Tuning a minibinder against a putative 3-methyladenine DNA glycosylase

The target is a putative bacterial 3-methyladenine DNA glycosylase. Its site combines a tyrosine-bearing turn between two strands, a nearby loop and several basic side chains.

Target sequence: MNILPRSFYDRLAKDVAPELLGMNLIRTLDGVPRIGRIVEVEAYLGPPDLAAHSTKGLTRRTKVMYGPPGYAYVYLIYGMYHCLNAVTGPGEHSSAVLIRALEPISGVESATNGPGKLCRALGIDLSLYGHDLTEGELVIARPEGPREAFTIATSPRIGVDYAKEWALEPLRFTIAGNPFLSRR

Starting binder, 69 residues: EKVYTMSEFLHIVNQLPQKVQIKIGKKLKELGLMPDDGDVDFKKKITEDEMLKILKESAKEVEEDEANQ

The two are predicted to dock like this:
């Protein structure tokens, strides 16, 4: 297994995000792996990015974003849906990449074409808040075998109209034409 | 009358205590604004009056739940 090292995450969110495309998100629960290929992500750059959760600064909820890169930031949004983010750098910068959709690879029994859906399908919840993505029960890894070529498409982030001019920034990255995207 | 997008309203909701968010989510589901699969129409509009009603009713329900514990 070729787990992404901490140095991978210790870069700007806008650089990390597109490089996460095509990587496997691996959730091991009770010794059983659930694997999805990442096909859609969004970068959240930290201040002054008005779409980022860090607009109010350091809170109990956002504490992990201000720590080292390569840790999971999991939150429950609207009281209903879990969302998974990978904290990015460089250094202890309040930035992250949201994982928005997966192509199911192995052990996945429900839909993964949306940020809440994929968390439900892989069993990702608040117990993984602050989890080290370089080891253990939730990791991101390079797939085995030859790397398949794909075209990366960029577009505005979904659901961030409140962020004014930042809502137009092309910080959503997708594998173009993939059938498991949350939005076409 | 002032209107908000669902994106703007849900940004406000996300800043509230989790117990209140749960009540709000249920009310939005009843109104057809919060699908089970999480595929929210973020561009749909909601009036300020409608938003305030949902916020007030949800906060009151949390208070009632806590009084019964």

All structures and outcomes here are computed, so the comparisons reflect predicted interfaces rather than measured affinities.

At the start, the binder's first helix rests L10 against target Y78 and H11 against target Y162. Its second helix meets the turn at target Y78 and G79, and the following loop sets F42 against target I158 and G159. Each step mutates the best binder so far, called the parent.

When N to K at position 14 is applied, predicted binding should persist about unchanged. The lysine gives up asparagine's side-chain hydrogen bond to target R61 and makes one to target Y162, plausibly an even trade. The parent stays.

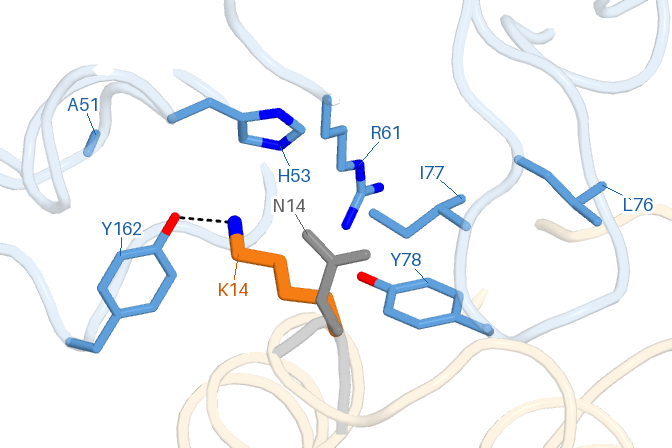
N to K at position 14, with the old side chain gray, the new one orange, and target residues including R61, I77 and Y162 blue. Throughout, dashed lines are the polar contacts of just the one model drawn; the description keeps to bonds found in a majority of the models.

If the binder takes on K to I at position 29 and F to Y at position 42, its modelled engagement will likely be enhanced. I29 touches target M80 as lysine did. Y42 keeps phenylalanine's contacts, and also leans on target Y78 and hydrogen bonds to it. That points to the hydroxyl, though neither mutation is tested alone. Both are carried forward.

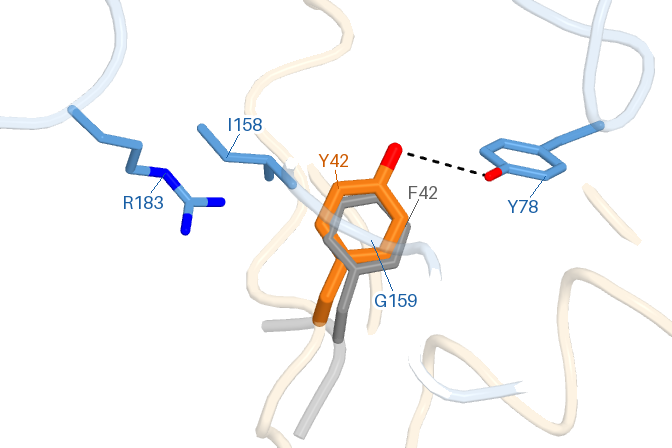
F to Y at position 42, with target Y78, I158, G159 and R183.

Given G to T at position 25, the variant is expected to surpass the parent in binding by a wide margin. Glycine in the second helix only grazes the target, whereas threonine hydrogen bonds to the backbone of target Y78 and nestles against M80 and Y81. It probably fills a gap while satisfying a polar group. Binder N14 and Q21 also gain contacts with the turn, although I29 loses target M80. T25 joins the parent.

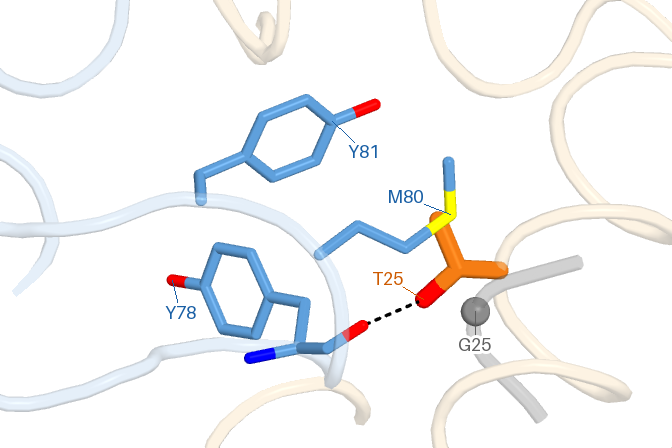
G to T at position 25, with target Y78, M80 and Y81.

Bearing S to Y at position 7 and Q to M at position 21, the binder is predicted to bind much less strongly. Binder S7 hydrogen bonds to the target backbone at G159 and D161, and binder Q21 does so at Y78 and G79. Their replacements offer only packing, which may leave those backbone groups unsatisfied. Both are dropped.

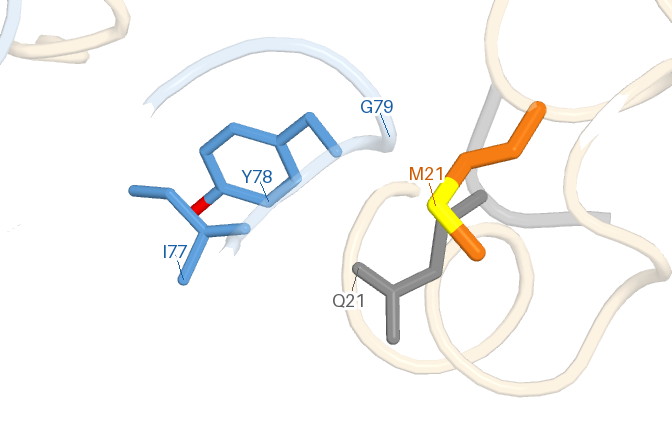
Q to M at position 21, with target I77, Y78 and G79.

When E to A at position 30 and A to V at position 59 are applied, computed binding should stay about level. These positions, in the second and third helices, make no lasting contact with the target before or after. Neither mutation is kept.

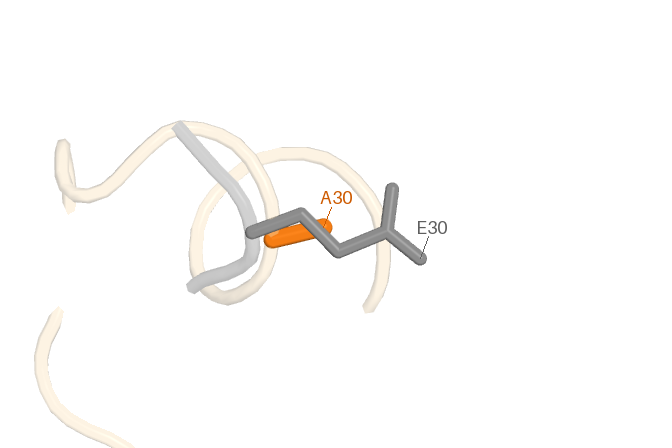
E to A at position 30, with no target residue close enough to draw.

If the binder takes on G to E at position 38 and Y to W at position 42, its predicted engagement will likely be impaired. In the loop, E38 reaches well beyond glycine, touching target Y81 and G114 through K117. However, W42 lacks the hydrogen bond to target Y78, the binder shifts, and its N14, Q21 and T25 each lose some hold around the turn. The new contacts apparently do not compensate, and the parent stands.

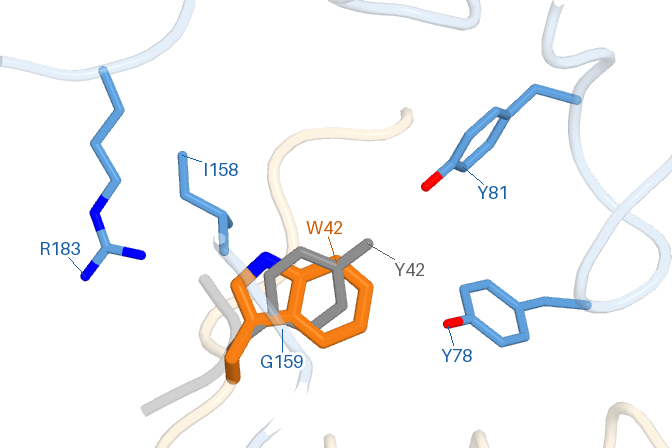
Y to W at position 42, with target Y78, Y81, I158 and G159.

Given G to P at position 38, the variant is expected to fall short of the parent in binding. Proline adds packing against target Y78, Y81 and G116, but binder D37 loses its salt bridge to target K117, and D39 its contact there. Glycine may allow a loop shape that positions these aspartates, and it stays.

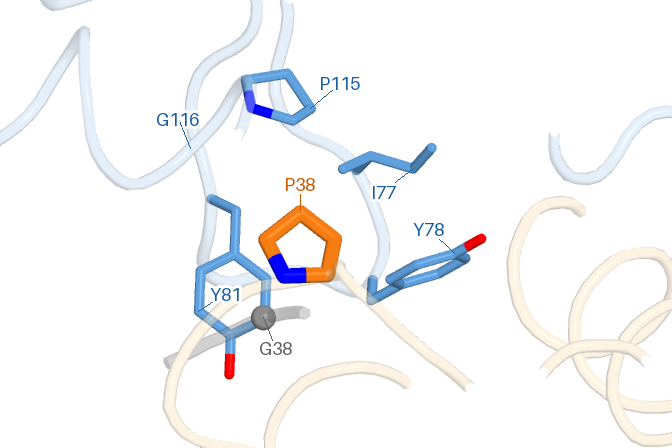
G to P at position 38, with target Y78, Y81 and G116.

Bearing V to T at position 3, the binder is predicted to bind about as strongly as before. Neither residue at this strand position engages the target steadily. Binder Q15 loses its hydrogen bond to target K56, apparently at little cost. The parent is unchanged.

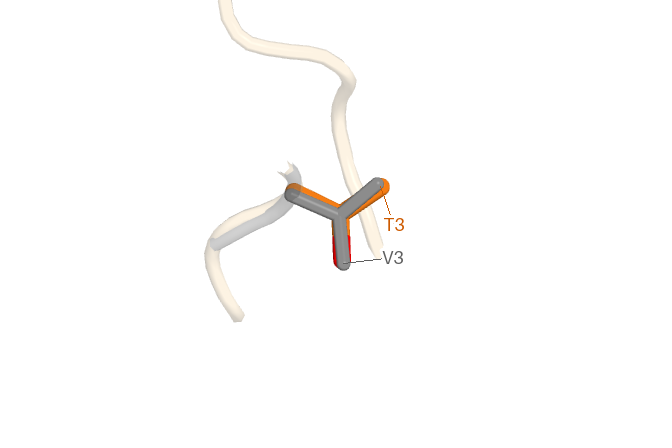
V to T at position 3, with no target residue near enough to show.

When Q to E at position 18 and Y to F at position 42 are applied, modelled binding should weaken. E18 touches target L76 as glutamine did, while F42 loses both the hydrogen bond and the packing with target Y78. This again suggests the hydroxyl matters, though the new charge could contribute. Both are discarded.

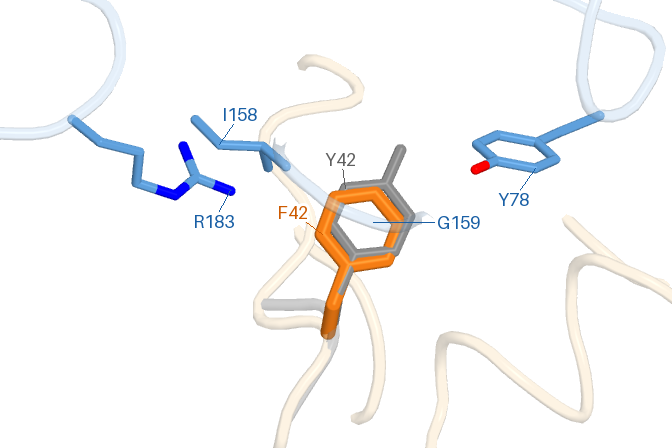
Y to F at position 42, with target Y78, I158 and G159.

If the binder takes on N to H at position 14 and D to E at position 37, its computed engagement will likely suffer. H14 bonds to target R61 instead of the Y78 backbone. The longer E37 moves its salt bridge from target K117 to R120, and binder D39 loses its bridge to target R183. Either rearrangement could be responsible, and neither mutation is kept.

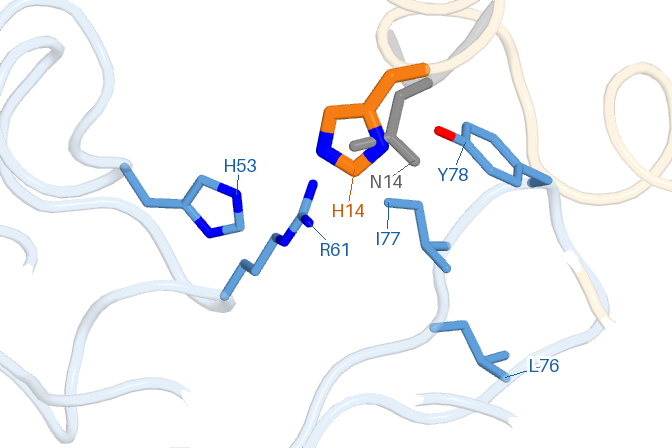
N to H at position 14, with target R61, I77 and Y78.

Given L to I at position 10 and N to T at position 14, binding is expected to fall far short of the parent's. Both new residues touch target Y78, but N14's hydrogen bond to its backbone is gone, and binder S7 lets go of target G159 and D161. Beta-branched side chains tend to suit helices poorly and may disturb this one. The parent remains.

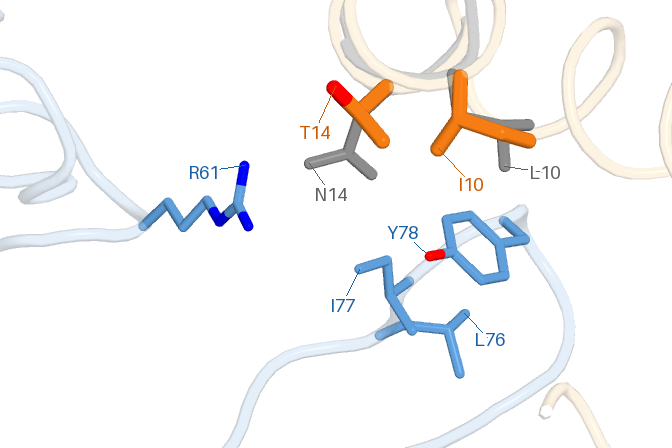
L to I at position 10 and N to T at position 14, with target R61, L76, I77 and Y78.

Bearing H to M at position 11, the binder is predicted to bind less strongly. Methionine still meets target Y162, but binder S7 and Q15 lose hydrogen bonds. Histidine's flat ring may seat the first helix better against the tyrosine, and it is retained.

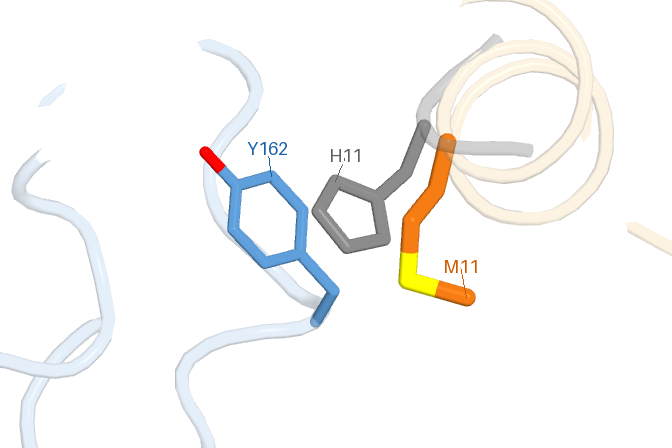
H to M at position 11, with target Y162.

When V to P at position 40 is applied, predicted binding should strengthen greatly. Like valine, proline lies against target Y78 and hydrogen bonds through its backbone to target R183, so its own contacts don't explain the gain. It may stiffen the loop in a suitable shape. Elsewhere, binder Q18 and D36 gain hydrogen bonds to target G79 and Y81 respectively, while binder S7, Q15 and D39 shed contacts. P40 joins the parent.

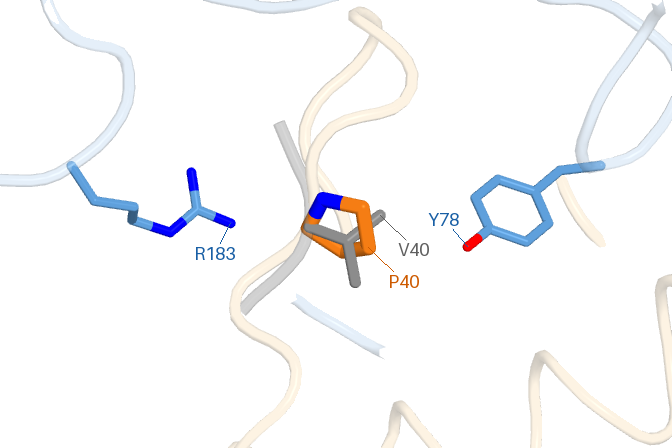
V to P at position 40, with target Y78 and R183.

If the binder takes on L to E at position 10, its modelled engagement will likely be severely impaired. Glutamate keeps contact with target Y78 and adds a hydrogen bond, but binder Y42 loses its hold on that residue. The carboxylate may compete with Y42, and partly burying a charge is usually costly. Leucine stays.

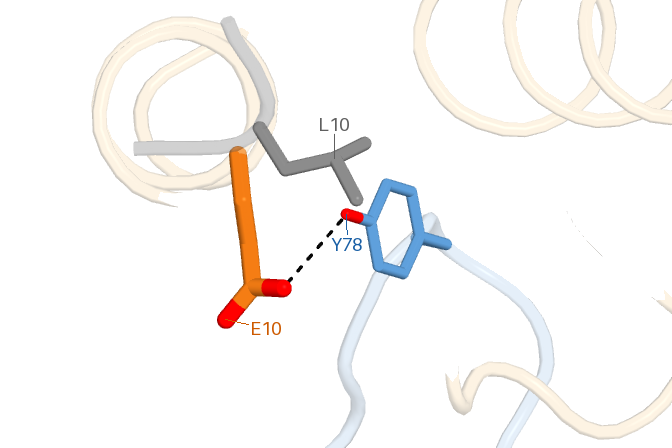
L to E at position 10, with target Y78.

Given L to I at position 28 and P to L at position 35, the variant is expected to trail the parent badly in binding. Before and after, helix position 28 has no stable target contact and loop position 35 only brushes target Y81. Yet binder Q18 loses target G79, and T25 loses target Y81, suggesting an indirect effect through the binder's shape. Both mutations are dropped.

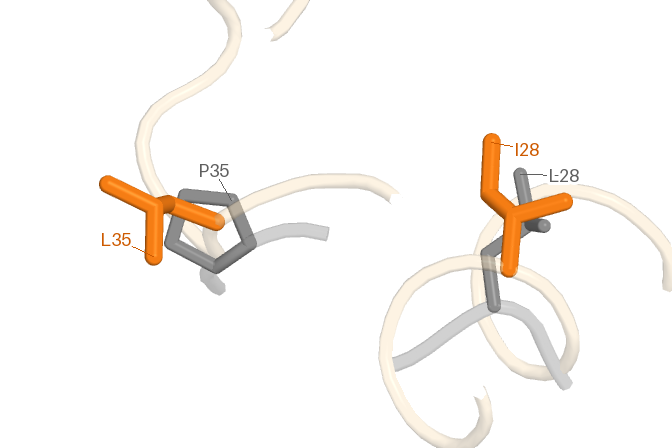
L to I at position 28 and P to L at position 35, with no target residue close enough to draw.

The best design overall carries T25, I29, P40 and Y42, and is predicted to bind far better than the start, with a confidently modelled interface.

Final sequence: EKVYTMSEFLHIVNQLPQKVQIKITKKLIELGLMPDDGDPDYKKKITEDEMLKILKESAKEVEEDEANQ

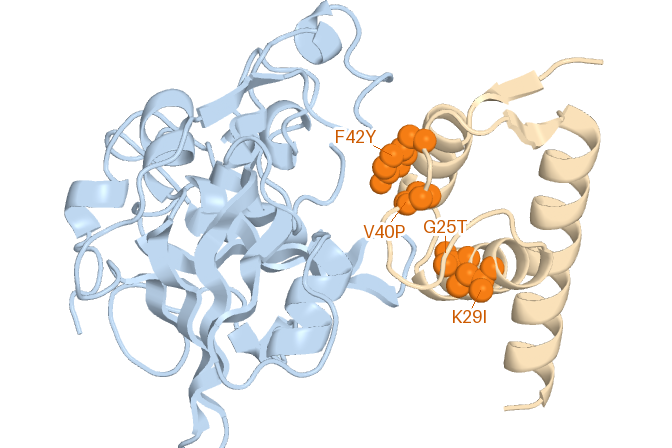
The final complex, with the target pale blue, the binder pale orange and side chains that differ from the start as orange spheres.

The predictions favor a binder that surrounds target Y78 and hydrogen bonds to the backbone of its turn. On the binder, that means nonpolar L10, M34 and P40 against the tyrosine, a small hydroxyl-bearing threonine at 25, and amides at 14, 18 and 21 facing the backbone. Tyrosine looks preferable at 42, although it is only tested in paired mutations, and I29 has no demonstrated role of its own. Further out, the models favor H11 against target Y162, and an acidic loop whose D36, D37 and D39 pair with the target's basic residues, with glycine at 38 and proline at 40.

They disfavor a negative charge at 10, methionine at 11 and proline at 38. Paired mutations also argue against removing hydrogen bonds to the target backbone, adding beta-branching at 10 and 14, or disturbing L28 and P35. Extra contacts tend not to improve predicted binding when they displace those around target Y78 or the loop's salt bridges.